Q: The target is the bacterial co-chaperonin GroES: MAKEKQSISIEPLGDRVLVKPLEVKGEARTASGIILPGKDTNEKHERGTIVATGPGRMSSDGKHIAMEVKKGDVVWFKRGYDAEEVTISGEELVLTSESNILAIEK

The starting minibinder is: SSIYLVVYFFDKKKGRYRSFAVDYGSSRRKIEEFLRVVEDLLKNNKKLTKEEKEILEEYVRKAKRMLKEKDSQ

A model of the two together, with the target as the first chain:
């Protein structure tokens, strides 16, 4: 049977973001086809490109708190226990909160 | 929470890279799935270097420790 393509579009809610890790975008340069970032680094972050953002969260006072990141930004991010690795239309992405975005790379 | 384990691997069946990460705060289910992925790489990836095997084996030990600590509480 022919494989169906999924055309589902996912929009993050609140202050969540979809990130494409840069290592996933690049072709592996190892014979094994795996990449194992060092685990003895003092920096607990990865690099990725923002694919989508939510609209921002609402404060307890009902005020809208705008996102600090936007689609296309290259960011440093960490994965917390609340991060989800997702596959959307053949893309391997990470769904996480803006609070896990550490920096925007210029 | 200060240490997480991450692997990027090319999934030949899907034709794309995947990534998978866990830390001490990850759910039991997520840590178990990570362990299965790493053990499969150790078993089936014939091109792992000695260094890569050593790191993956350490990932197995650390993931098992994460699970044991969840069981003790």
């Amino acid at each position: 049977m022919a494989k169906e393509k999924q055309s589902i579009s996912i929009e993050p809610l609140g202050d969540r973001v979809l990130v494409k890790p840069l290592e996933v975008k690049g072709e592996a340069r190892t014979a094994s086809g795996i990449i194992l970032p060092g685990k003895d680094t003092n920096e607990k972050h990865e690099r990725g490109t923002i694919v989508a953002t939510g609209p921002g969260r609402m404060s307890s006072d009902g005020k809208h708190i705008a996102m600090e990141v936007k689609k296309g930004d290259v960011v440093w991010f960490k994965r917390g226990y609340d991060a989800e690795e997702v596959t959307i239309s053949g893309e391997e992405l990470v769904l996480t909160s803006e609070s896990n975005i550490l920096a925007i790379e210029k | 929470s200060s240490i997480y384990l991450v692997v990027y691997f090319f999934d030949k069946k899907k034709g794309r890279y995947r990534s998978f990460a866990v830390d001490y705060g990850s759910s039991r289910r997520k840590i178990e799935e990570f362990l299965r992925v790493v053990e499969d790489l150790l078993k089936n990836n014939k091109k792992l270097t000695k260094e890569e095997k050593e790191i993956l084996e350490e990932y197995v030990r650390k993931a098992k420790r994460m699970l044991k600590e969840k069981d003790s509480q």

A: Every structure and binding effect discussed here is predicted, not measured.

Q: What is your best estimate of how V to S at position 6 of the binder, with N to Q at position 45, affects binding?

A: Binding weakens, by this estimate, so the start remains the current lead. Binder V6 rests on target P37, and binder N45 hydrogen-bonds to the backbone of target S32. The variant cannot be placed reliably, and either mutation could be responsible.

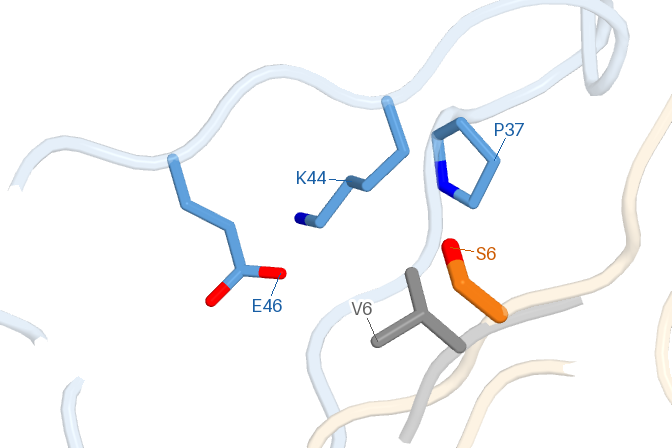
V to S at position 6, old side chain gray and new orange, with target P37, K44 and E46 in blue. The close-ups each come from a single predicted structure, whose polar contacts are dashed; the text follows the consensus of the predictions, so the two can differ.

Q: Would K to W at position 62 be preferred over the current lead?

A: No, they are predicted to bind about equally, so the lead stays. Neither side chain steadily reaches the target from the second helix. Elsewhere, binder E51 gains a salt bridge to target K39, while binder Y17 leaves target V24.

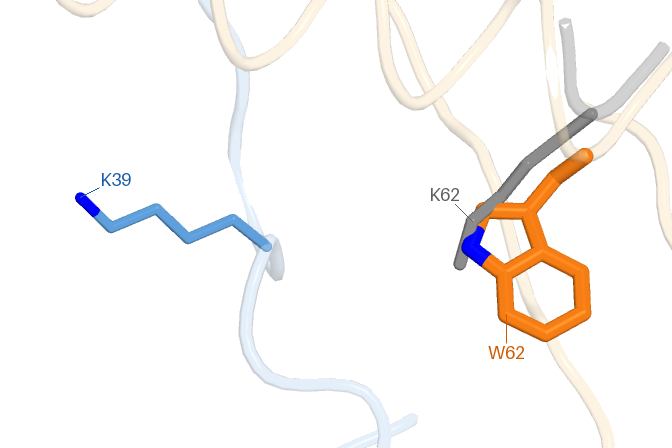
K to W at position 62, with target K39.

Q: Is V to M at position 6 likely to hurt the interaction?

A: Yes, it is predicted to hurt. No dependable pose emerges. Valine's compact, branched shape suits a strand, and may fit against target P37 better than the longer methionine.

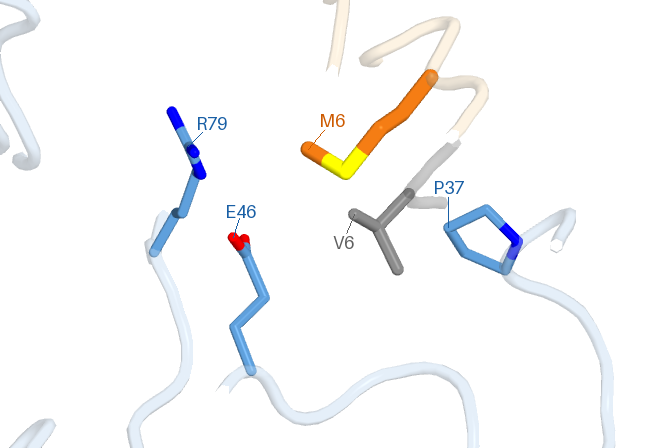
V to M at position 6, with target P37, E46 and R79.

Q: Does Y to D at position 17 strengthen, weaken or preserve binding?

A: Weakens it, by this estimate. The tyrosine, on the second strand, lies against target V24 and E27. Aspartate's placement is uncertain, but it offers valine little nonpolar surface and could repel the glutamate.

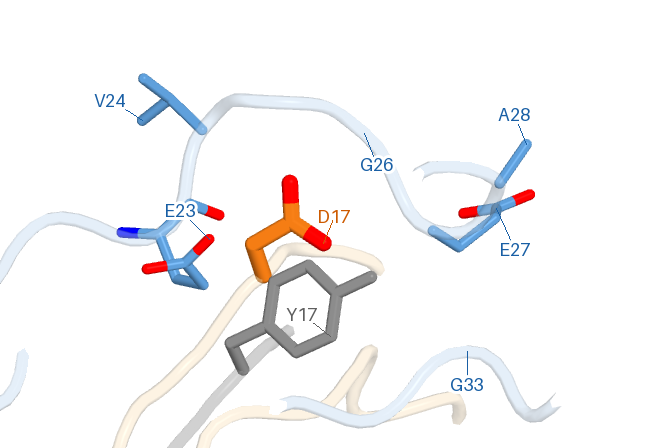
Y to D at position 17, with target V24 and E27.

Q: Would V to L at position 7 with R to M at position 16 be preferred?

A: No, the current lead is predicted to bind better. Its V7 touches target L36, and its R16 forms a salt bridge with target E92. The variant has no clear pose, and the two effects cannot be separated here.

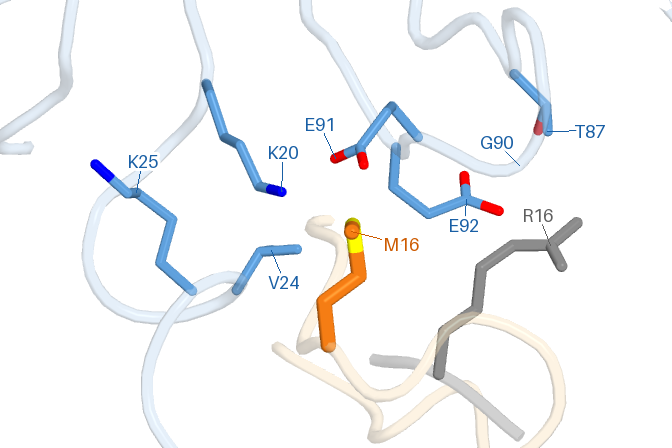
R to M at position 16, overlaid on the earlier design's pose, with target T87, G90, E91 and E92.

Q: Is V to L at position 7 with F to H at position 20 likely to hurt?

A: Yes, weaker binding is expected. Binder F20 only grazes target R79 and E85, and the variant's contacts are unresolved. Both pairs containing L7 fare worse, hinting that leucine fits poorly by target L36, though neither isolates it.

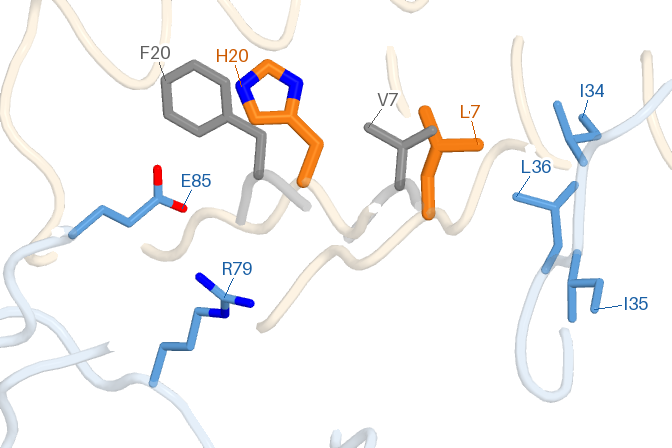
V to L at position 7 and F to H at position 20, with target L36, R79 and E85.

Q: What is your estimate for Y to R at position 8?

A: Predicted binding weakens. Binder Y8 nestles among target P21, E23, V24, I35 and P37, pairing with I35 backbone to backbone and hydrogen-bonding to target E46. Arginine yields no trustworthy arrangement, perhaps because this largely nonpolar site suits tyrosine's ring.

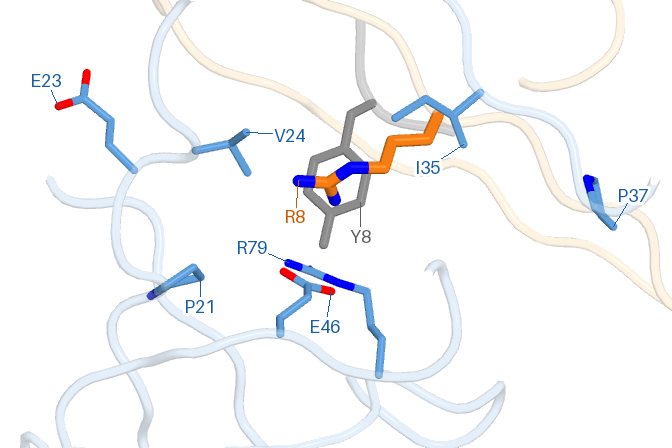
Y to R at position 8, with target P21, V24, I35, P37 and E46.

Q: Would Y to W at position 17 be preferred over the current lead?

A: Yes, it is predicted to bind better and becomes the lead. Tryptophan keeps target V24 and trades E27 for G33 and I35, so its larger ring plausibly covers more nonpolar surface. Binder Y4 also gains target H45 and K78, although binder A21 loses its backbone hydrogen bond to target E85.

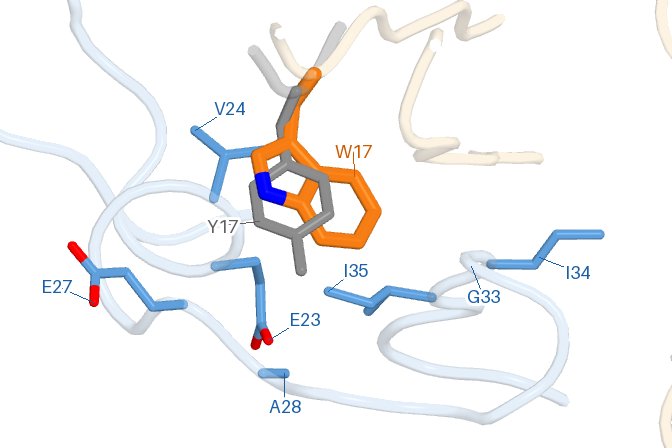
Y to W at position 17, with target V24, E27, G33 and I35.

Q: Is Y to W at position 8 likely to hurt?

A: Yes, severely, in the prediction. The variant finds no convincing pose. Tryptophan may be too bulky among target P21, I35 and P37, and it lacks tyrosine's hydroxyl for target E46. Aromatic character alone seems insufficient.

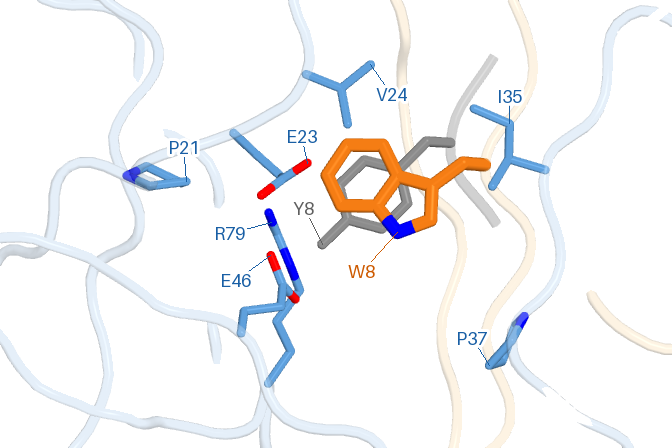
Y to W at position 8, with target P21, I35, P37 and E46.

Q: Does R to D at position 29 strengthen, weaken or preserve binding?

A: Weakens it, by this estimate. On the first helix, arginine just brushes target E84, while aspartate makes no lasting contact. Neighbouring binder K30 loses its salt bridge to target E85, suggesting that this acidic patch disfavors added negative charge.

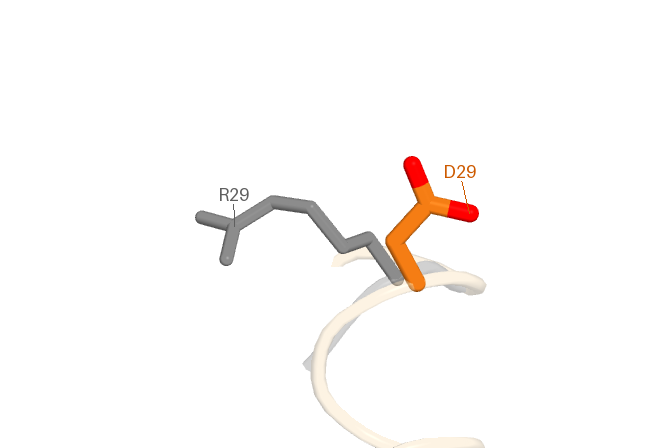
R to D at position 29, with the old binder overlaid on the new pose.

Q: Would V to R at position 6 be preferred?

A: No, the current lead is predicted to bind far better. Its valine now touches target P37 and E46. Arginine cannot be positioned with confidence despite that nearby acid. As with methionine, the site may lack room for a long side chain.

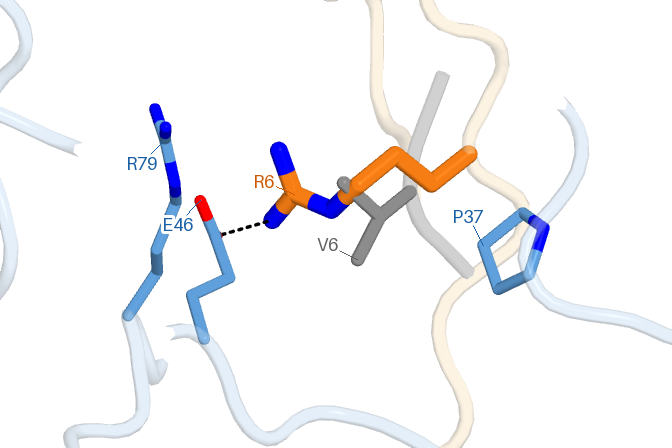
V to R at position 6, with target P37, E46 and R79.

Q: Is R to K at position 16 likely to hurt?

A: Yes, a large loss is predicted. Arginine lies against target E92 in a salt bridge, whereas lysine leaves the pose undetermined. Positive charge is apparently not enough, and the contacts don't explain so large a drop.

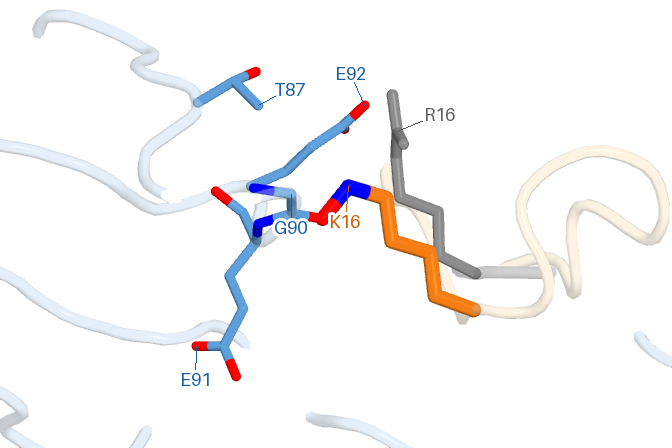
R to K at position 16, with target T87, G90, E91 and E92.

Q: What is your estimate for Y to Q at position 4 with R to Q at position 16?

A: Binding weakens greatly, by this estimate. Binder Y4, in a loop, sits against target K44, H45, E46 and K78, hydrogen-bonding to E46 and the backbone of target R79. Losing that ring could be costly, but so could changing the partner of target E92. The new contacts are uncertain.

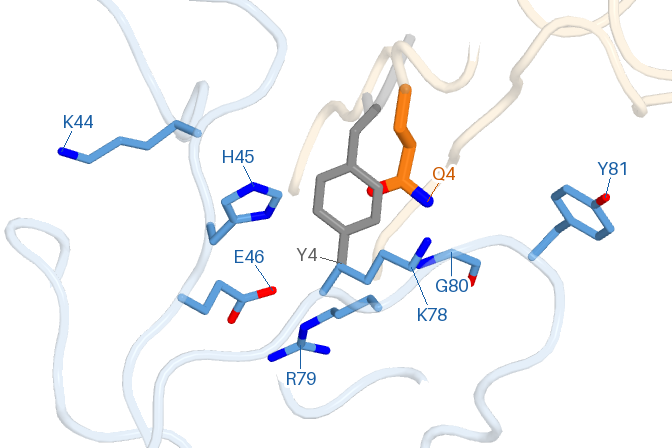
Y to Q at position 4, with target K44, H45, E46, K78 and R79.

Q: Would R to M at position 16, alone, be preferred over the current lead?

A: Yes, it is predicted to bind better, and joins W17 in the lead. Methionine gives up the salt bridge but lies along target T87, G90, E91 and E92, while binder S19 gains hydrogen bonding to E92. Fit seems to matter more than charge. This casts more suspicion on binder L7 in the earlier pairing, although that variant also lacks W17.

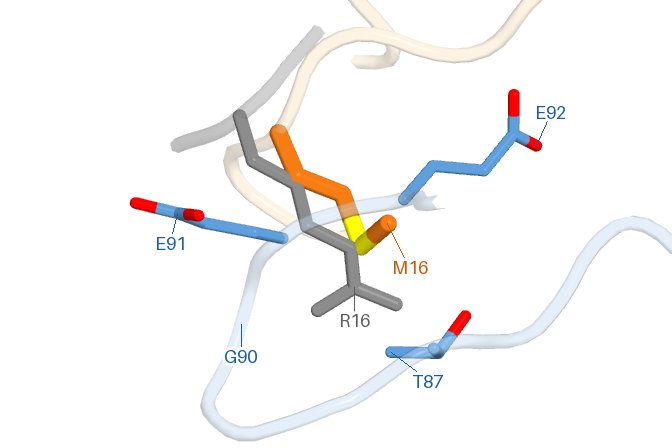
R to M at position 16, with target T87, G90, E91 and E92.

Q: Is L to A at position 41 with I to L at position 55 likely to hurt?

A: Yes, predicted binding is far worse. From the helices, binder L41 meets target I34 and binder I55 meets target L36. The variant has no reliable pose. Shrinking one side chain or reshaping the other may loosen this hydrophobic grip.

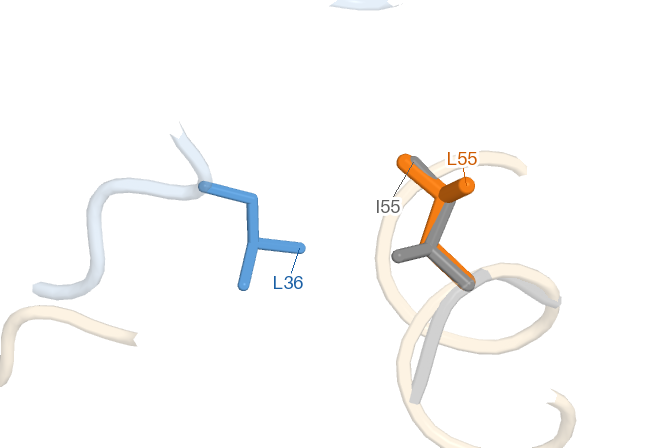
I to L at position 55, overlaid on the earlier design's pose, with target L36.

Q: Would I to D at position 3 with F to L at position 20 be preferred?

A: Yes, the variant is predicted to bind better, and both mutations are kept. Neither old residue holds a steady contact in the preceding lead, while D3 skims target K44 and L20 skims target R79 and E85. Binder R18 gains a salt bridge to target E92, and binder Y59 leaves target L36. Aspartate may complement the lysine's charge, but neither mutation can be credited alone.

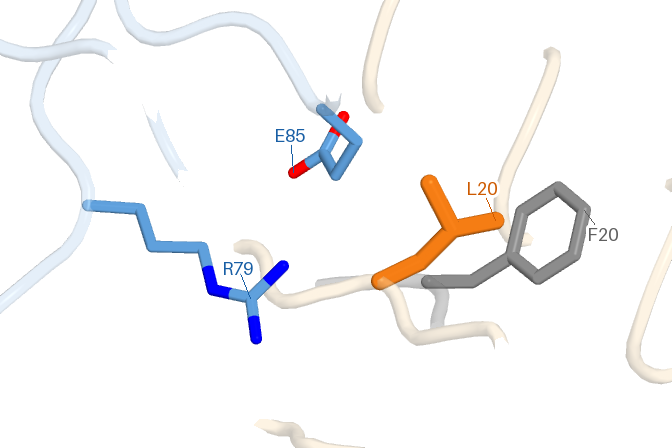
F to L at position 20, with target R79 and E85.

Q: Which design comes out best overall?

A: The one carrying D3, M16, W17 and L20, predicted to bind far better than the start: SSDYLVVYFFDKKKGMWRSLAVDYGSSRRKIEEFLRVVEDLLKNNKKLTKEEKEILEEYVRKAKRMLKEKDSQ

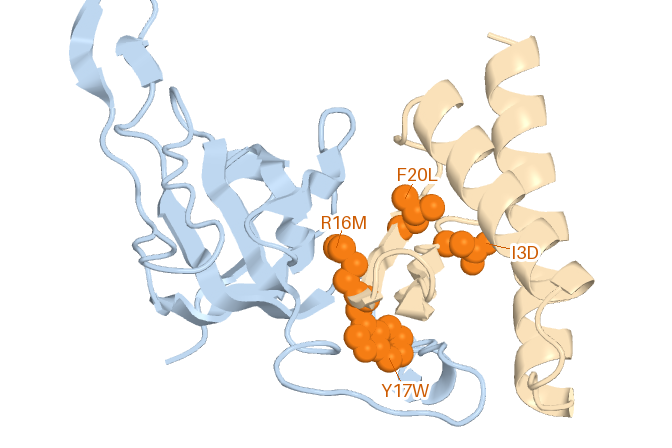
The final complex, target pale blue and binder pale orange, with side chains that differ from the start as orange spheres.

Q: What does this target want from a binder?

A: The predictions favor nonpolar cover for the target loop from G33 to P37. On the binder's strands, that means compact valine at 6 and probably 7, tyrosine at 8 and tryptophan at 17, with the backbones of Y8 and F10 bonding to the loop. Binder L41, I55 and L56 add cover from the helices.

Around that core, they favor methionine at 16 beside target T87 and E92, probably tyrosine at 4 by target E46, and positive side chains at 18, 29 and 30 facing target E92, E84 and E85. They disfavor long side chains at 6, arginine or tryptophan at 8, lysine at 16, and aspartate at 17 or 29.